# Nanobody variants against a Schistosoma dynein light chain

A lysine near the N-terminus is the only positively charged side chain in this site on Schistosoma dynein light chain. The site combines that terminal loop with a helix face and part of a strand. Every structure and outcome here is computed, and none rests on a binding measurement.

Target: MSSLKAIIKSVDMPDVMQQDAVDICAMAIKKYSMEKDIAAFMKKEFDRKYSPSWHCIVGSHFGTYISHEAKHFIYFFLDNHAVVLFRTGTVN

Starting nanobody: QVQLVESGGGLVQAGGSLRLSCAASGSILSIKAVGWYRQAPGKQRELVAAIYRSGRTDYADSVKGRFTISRGNAKNTVYLQMNSLSVEDTAVYYCAATMVFIPSPSYPVDDFDYWGQGTQVTVSS

A model of the two together, with the target as the first chain:
């Protein structure tokens, strides 16, 4: 099993918020086996803590091309998961 | 590169207090967390406390309420205030730093890449 160090691949996000993303992701991985459920947990926790509207993609191999609010984007690996988490304007 | 130097260790009577210091130099703005670890003779190195760039702190259950980790005004020094010391706190205390984000509560020793040389704390009965 690999270390639970986060590998940040691309980021536009303050350090405090990045730490929250890693912590919440680690909690989600412990609770859920399905990547869909991990993504849902992360999105919901970030909506609660940092206000809507957050979006999360969790997988092992994918490409993305998205627009995001400034300072509200992170793409990182934790454990065996690739995670994209970002915020956009008002959406539910 | 980061270099860490501990100080403040020594001999203290049970019930007493010590304050450990960890002075960092080099690429200190890249540090994401600083931890204090300890290793007693014949035992595995264990986390005592950690402080994150955000100011968030974590403590081992065995030291909660007795130990406090904090960051100094100059931001290059981290302190461990140790109160109500007992013989079981006797160990070499190490300061450690990481440049990567790690999850909060239970993390392995190898999450930290930079280590000080250690400072001995001895609690006499």
């Amino acid at each position: 099993m690999s270390s639970l160090k986060a590998i940040i691949k691309s980021v536009d996000m303050p350090d405090v918020m990045q730490q929250d993303a890693v912590d919440i992701c680690a909690m989600a991985i412990k609770k859920y086996s399905m990547e869909k459920d991990i993504a849902a947990f992360m999105k919901k926790e970030f909506d609660r803590k940092y206000s809507p509207s957050w979006h999360c993609i969790v997988g092992s191999h994918f490409g993305t091309y998205i627009s995001h609010e400034a300072k509200h984007f992170i793409y990182f690996f934790l454990d065996n998961h690739a995670v994209v988490l970002f915020r956009t304007g008002t959406v539910n | 590169q980061v270099q860490l130097v501990e100080s403040g260790g020594g001999l203290v009577q049970a019930g007493g207090s010590l304050r450990l210091s960890c002075a960092a130099s080099g690429s200190i703005l890249s540090i994401k967390a600083v931890g204090w670890y300890r290793q007693a003779p014949g035992k595995q190195r264990e986390l005592v406390a950690a402080i994150y760039r955000s100011g968030r702190t974590d403590y081992a259950d065995s030291v909660k309420g007795r130990f406090t980790i904090s960051r100094g005004n100059a931001k290059n020094t981290v302190y461990l205030q140790m109160n109500s010391l007992s013989v079981e706190d006797t160990a070499v205390y190490y300061c450690a730093a990481t440049m990567v984000f790690i999850p909060s509560p239970s993390y392995p020793v190898d999450d930290f890449d930079y280590w000080g040389q250690g400072t001995q704390v001895t609690v006499s009965s």

Numbering is sequential along each chain. The binder's CDR1 and CDR2 loops meet the target helix, while CDR3 spans both the helix and the loop carrying that lysine, K5. Each variant is made from the best design so far, the parent, and compared with it.

Variant 1. Y52->L + V100->A shrinks a CDR2 residue lying against target Q19 and a CDR3 residue against target K5. The predicted effect is positive, and both edits carry forward. Both contacts persist, while binder P103 reaches target L78 and binder D111 hydrogen-bonds to the target's L4 backbone. Smaller side chains may let CDR3 settle closer, though neither edit can be credited alone.

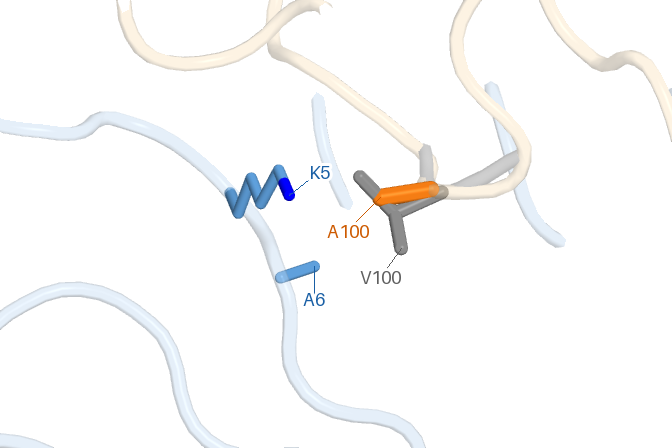
V100->A beside target K5 and A6, with the old side chain gray, the new one orange and target residues blue. Only one of the repeated predictions is pictured each time, with dashes for its possible hydrogen bonds; only those that persist from model to model count as bonds in the text.

Variant 2. T98->Y + P108->W changes CDR3, where T98 grazes target K5 and P108 rests on target M1 and L4. Predicted binding is much weaker. No reliable pose emerges, perhaps because two large rings crowd the target's terminal loop.

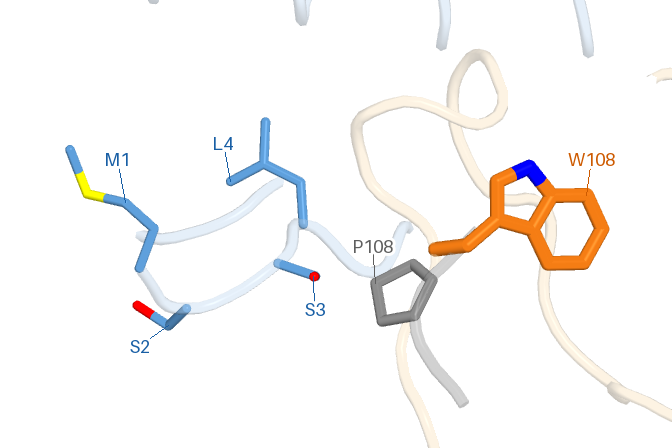
P108->W with target M1, S2, S3 and L4.

Variant 3. P103->V replaces a CDR3 proline nestled among target L4, V22, A26 and L78. The edit is computed to be very unfavorable, and the binder's placement becomes uncertain. Valine is also nonpolar, so the ring's shape or backbone restraint probably matters.

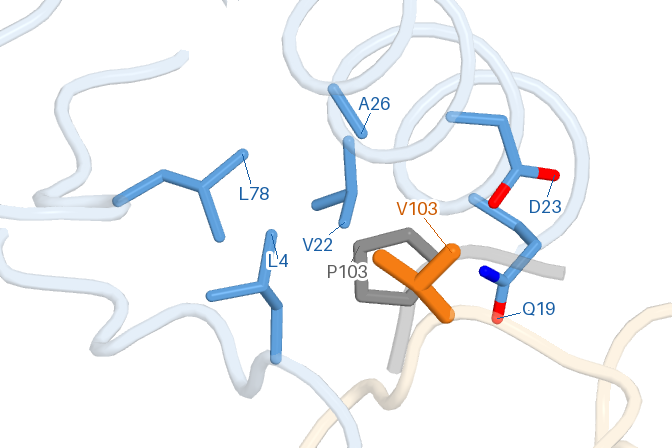
P103->V among target L4, V22, A26 and L78.

Variant 4. D113->Q neutralizes the CDR3 aspartate that forms a salt bridge with target K5. The variant is superior by the score and becomes the parent. Glutamine only brushes K5, and binder D111 loses its packing against target L4. These losses do not explain the gain, although an exposed salt bridge often barely repays the cost of displacing water.

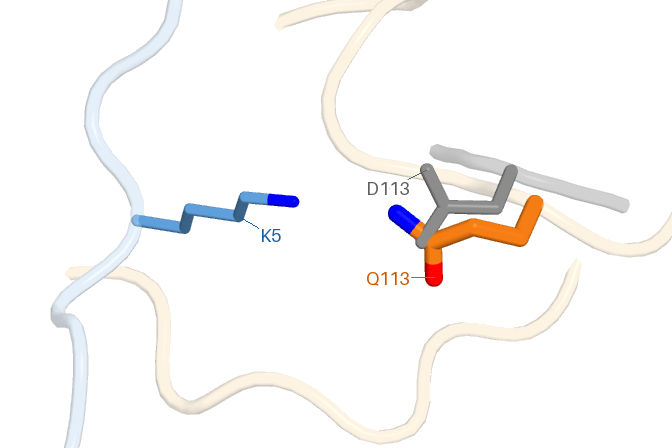
D113->Q beside target K5.

Variant 5. V109->T adds a hydroxyl at a CDR3 position with no consistent target contact. Predicted binding is essentially unchanged, so the parent stays. Threonine also finds no lasting partner, though binder D111 regains target L4. A similarly shaped residue outside the interface plausibly makes little difference.

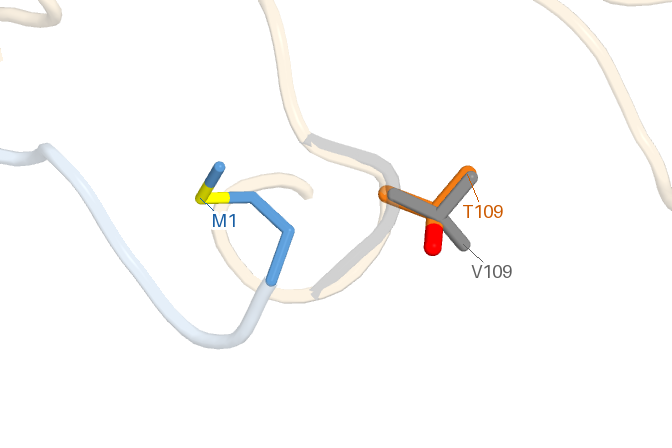
V109->T near target M1.

Variant 6. P105->G frees the backbone at another CDR3 position lacking a stable target contact. The predicted effect is strongly positive, and the edit is kept. Glycine makes no lasting contact either, but binder S54, F101 and I102 gain packing on target Q19, A6 and S3, respectively. Losses include the salt bridge from binder K32 to target D15. Glycine may permit a turn that seats its neighbors better.

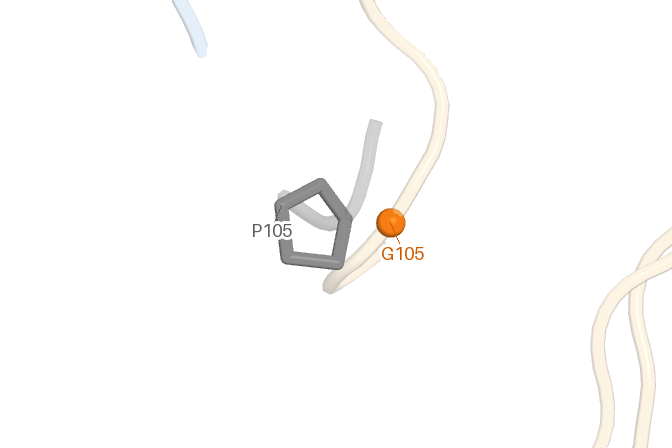
P105->G, with no target residue close enough to draw.

Variant 7. A100->V + D110->Y enlarges two CDR3 residues: A100 touches target K5, while D110 lies against target M1 and S2 and hydrogen-bonds to the M1 backbone. The pair is expected to hurt greatly. Valine still meets K5, but tyrosine trades the aspartate's contacts for target S3, and binder F101 leaves target V22. Either added bulk or the lost hydrogen bond could be responsible.

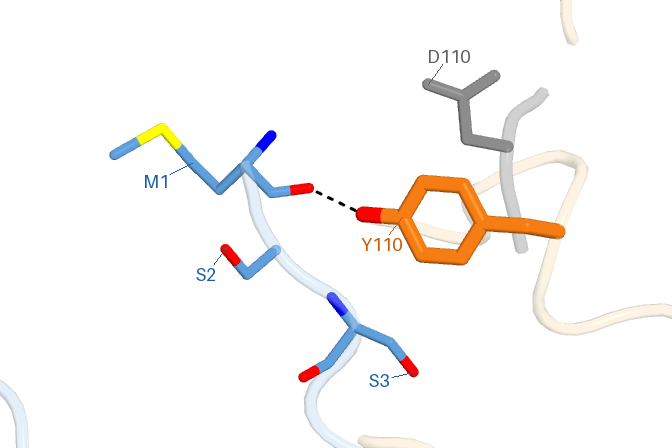
D110->Y with target M1, S2 and S3.

Variant 8. F101->W expands the CDR3 ring lodged among target A6, I8, Q18, Q19 and V22. Predicted binding is weaker. Tryptophan keeps the position's backbone hydrogen bond with A6 and reaches target D15, but loses packing on A6 and V22. The larger ring probably cannot sit as snugly.

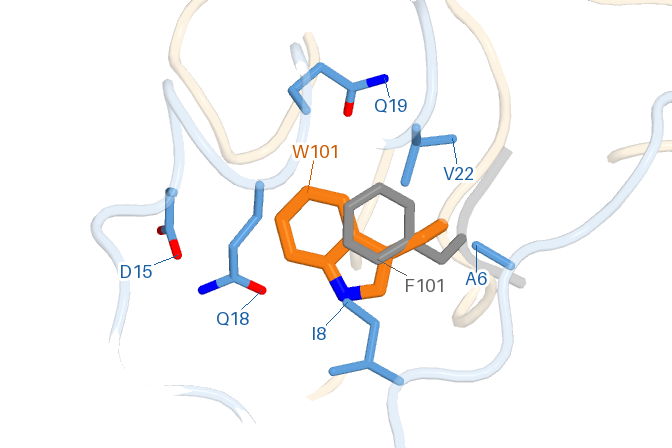
F101->W among target A6, I8, D15, Q18, Q19 and V22.

Variant 9. F101->L puts a branched aliphatic chain into the same hollow between the target's loop, strand and helix. The result is far inferior by the score. Leucine holds the backbone bond and touches target I8, Q18 and V22, but gives up packing on A6 and Q19. Hydrophobicity alone seems insufficient without the broad ring.

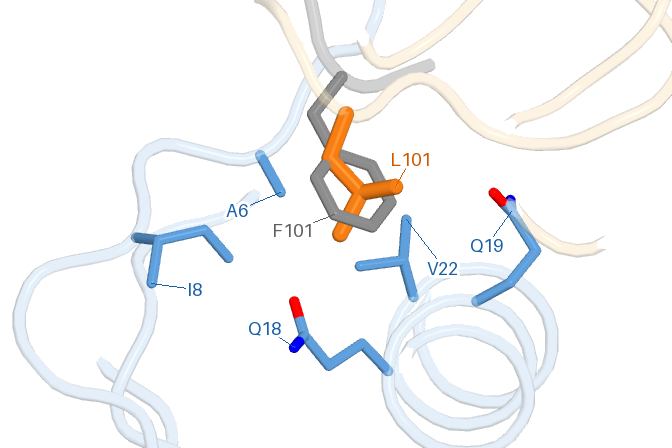
F101->L among target A6, I8, Q18, Q19 and V22.

Variant 10. F101->A cuts the ring filling that hollow back to a methyl group. The predicted effect is strongly negative. Alanine retains the backbone bond and touches target A6 and I8, but no longer reaches the helix. Since the bond survives all three replacements, side-chain fit likely sets them apart from phenylalanine.

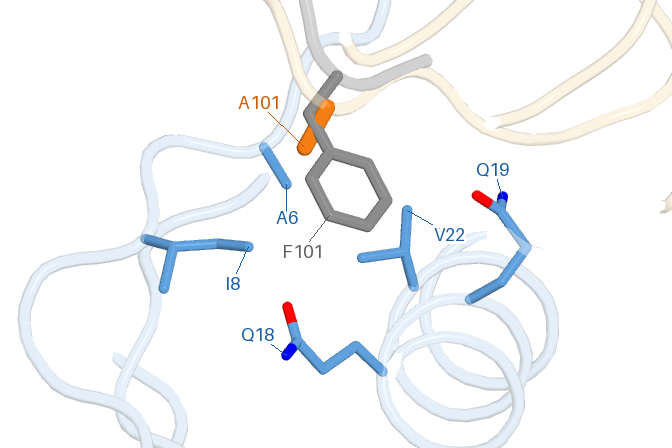
F101->A among target A6, I8, Q18, Q19 and V22.

Variant 11. S54->Y + I102->N alters a CDR2 serine against target D15 and Q19, and a CDR3 isoleucine that touches target S3 and hydrogen-bonds through its backbone to Q19. The combination is computed to be highly unfavorable. With no trustworthy pose, crowding at the helix and lost nonpolar packing are only possible explanations.

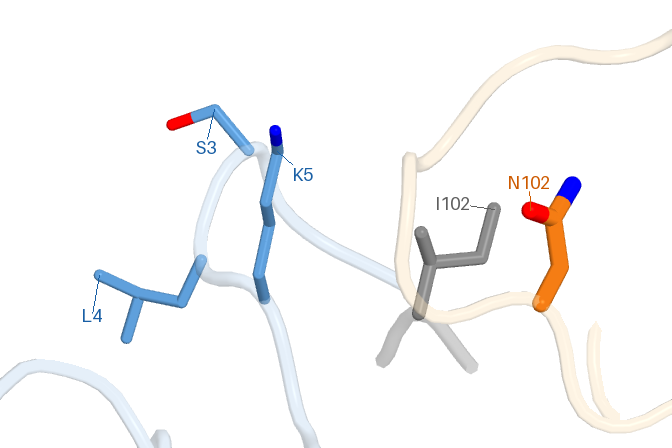
I102->N with target S3, L4 and K5.

Variant 12. P103->I replaces the proline that, in this parent, rests on target V22 and A26. The variant is inferior by the score. Isoleucine keeps A26 but exchanges V22 for target L4, and binder D110 loses its bond to target M1. As with valine, a branched chain seems a poor substitute for the ring, though the two were tried in different parents.

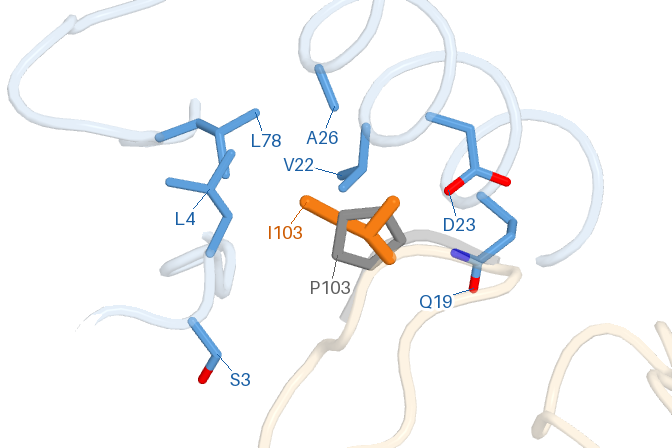
P103->I among target L4, V22, A26 and L78.

Variant 13. A100->W greatly enlarges the side chain against target K5. Predicted binding is far weaker. Tryptophan still touches K5, while binder R56 gains a salt bridge with target D20 but approaches the like charge of target K49. Such distant changes suggest that the bulk shifts the whole binder.

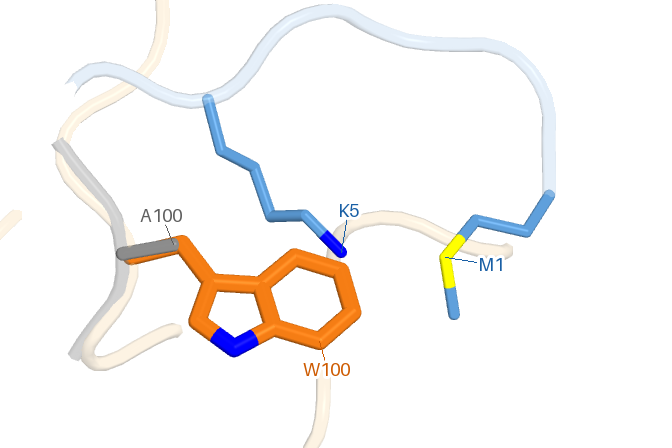
A100->W beside target M1 and K5.

Variant 14. P108->V swaps out the CDR3 proline now lying on target M1 and S2. This is expected to hurt substantially. Valine keeps both contacts and adds target S3, yet binder F101 loses packing on target A6 and V22. Proline may hold CDR3 in a shape that seats F101.

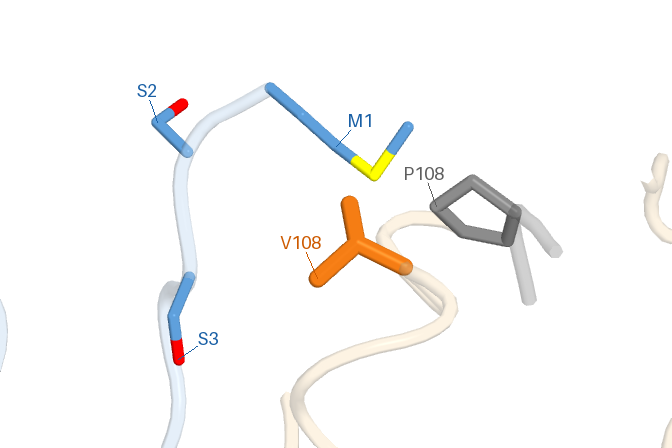
P108->V with target M1, S2 and S3.

Variant 15. F101->Y + S104->P adds a hydroxyl to the ring in the hollow and replaces a CDR3 serine whose backbone and side chain both hydrogen-bond to target D23. The predicted effect is large and negative. Tyrosine keeps most ring contacts and bonds to target D15, whereas proline merely leans on D23. Proline has neither an amide hydrogen nor a hydroxyl to donate, a plausible cost, but the edits are not separated.

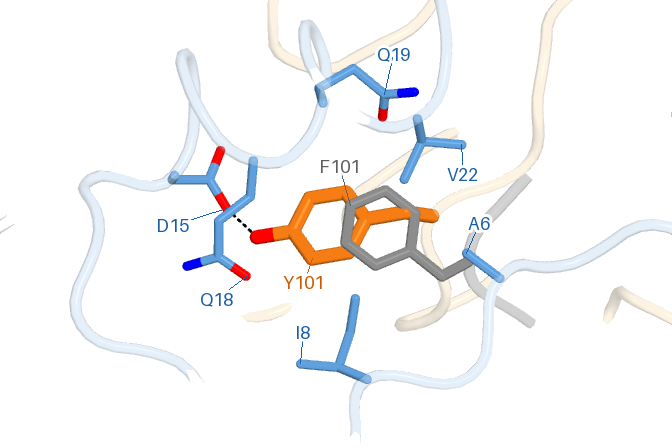
F101->Y among target A6, I8, D15, Q18, Q19 and V22.

Variant 16. P108->D + D111->A replaces the proline on target M1 and S2 and the CDR3 aspartate that hydrogen-bonds to the backbone and side chain of target S3. By the score, this variant is greatly inferior. Binder D108 touches S3, while A111 only skims target S3 and K5. Lost hydrogen bonds and an altered loop shape may both contribute.

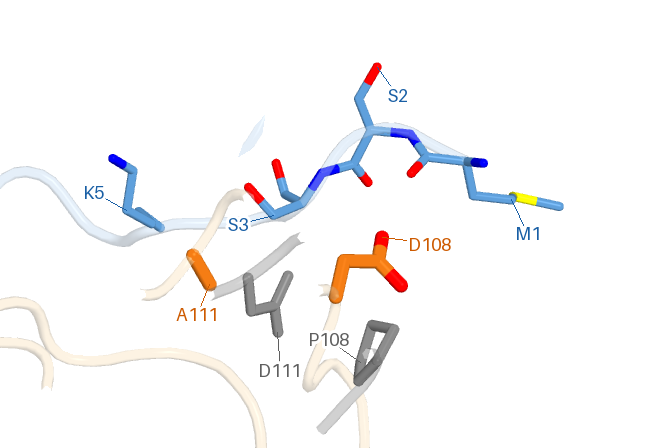
P108->D + D111->A with target M1, S2, S3 and K5.

Variant 17. S54->R puts a long, positive side chain where serine meets target D15 and Q19. The edit is computed to be strongly unfavorable. Arginine lies on target V16 without forming a salt bridge, and binder F101 loses packing on target A6 and V22. Its size probably displaces the binder despite the nearby acidic residues.

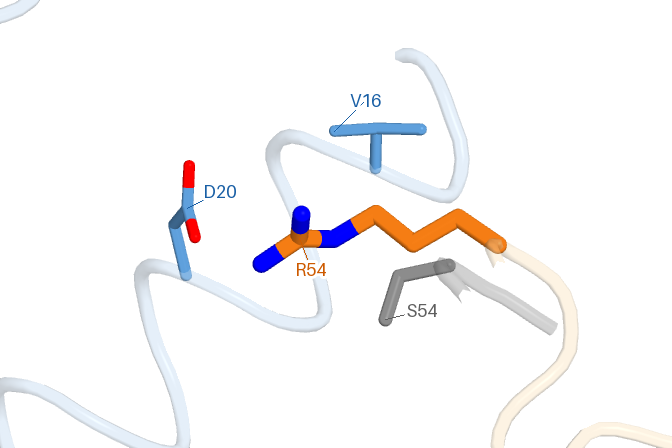
S54->R near target V16 and D20, with the old binder laid onto the new pose.

Variant 18. K32->N + S104->P changes a CDR1 lysine, now without a regular target partner, and the serine bonded to target D23. Predicted binding is much weaker, and no dependable pose results. Both variants containing S104->P fare poorly, which points toward the D23 bonds without isolating them.

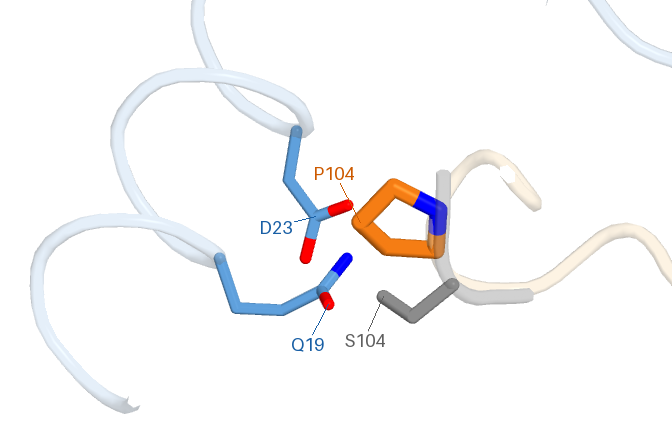
S104->P near target Q19 and D23, with the variant laid onto the parent's pose.

The best design is variant 6, carrying Y52->L + V100->A + P105->G + D113->Q. It is far superior to the start by the score, and its interface is modelled with confidence.

Final sequence: QVQLVESGGGLVQAGGSLRLSCAASGSILSIKAVGWYRQAPGKQRELVAAILRSGRTDYADSVKGRFTISRGNAKNTVYLQMNSLSVEDTAVYYCAATMAFIPSGSYPVDDFQYWGQGTQVTVSS

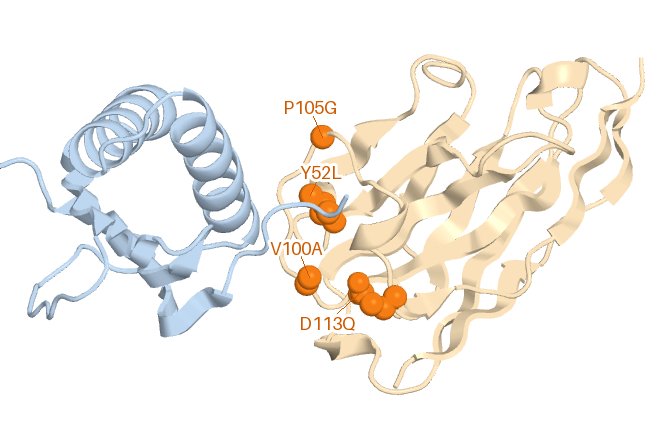
The whole final complex, with the target pale blue, the binder pale orange and side chains that differ from the start as orange spheres.

The predictions favor a binder whose CDR3 grips both the target's helix and its terminal loop. Binder position 101 prefers phenylalanine, spanning target A6, I8, Q18, Q19 and V22. Proline suits position 103 against target V22 and A26, and position 108 against target M1 and S2, while glycine is favored over proline at 105. With less certainty, because their edits came in pairs, the predictions support binder I102 against target S3 and hydrogen bonds from binder S104, D110 and D111 to target D23, M1 and S3, respectively.

Around that core, the predictions favor a small serine at binder position 54, alanine at 100 alongside leucine at 52, and neutral glutamine at 113, so target K5 does not appear to need a salt bridge. They argue against bulk at 54 or 100, a larger or smaller side chain at 101, and removal of the prolines that touch the target.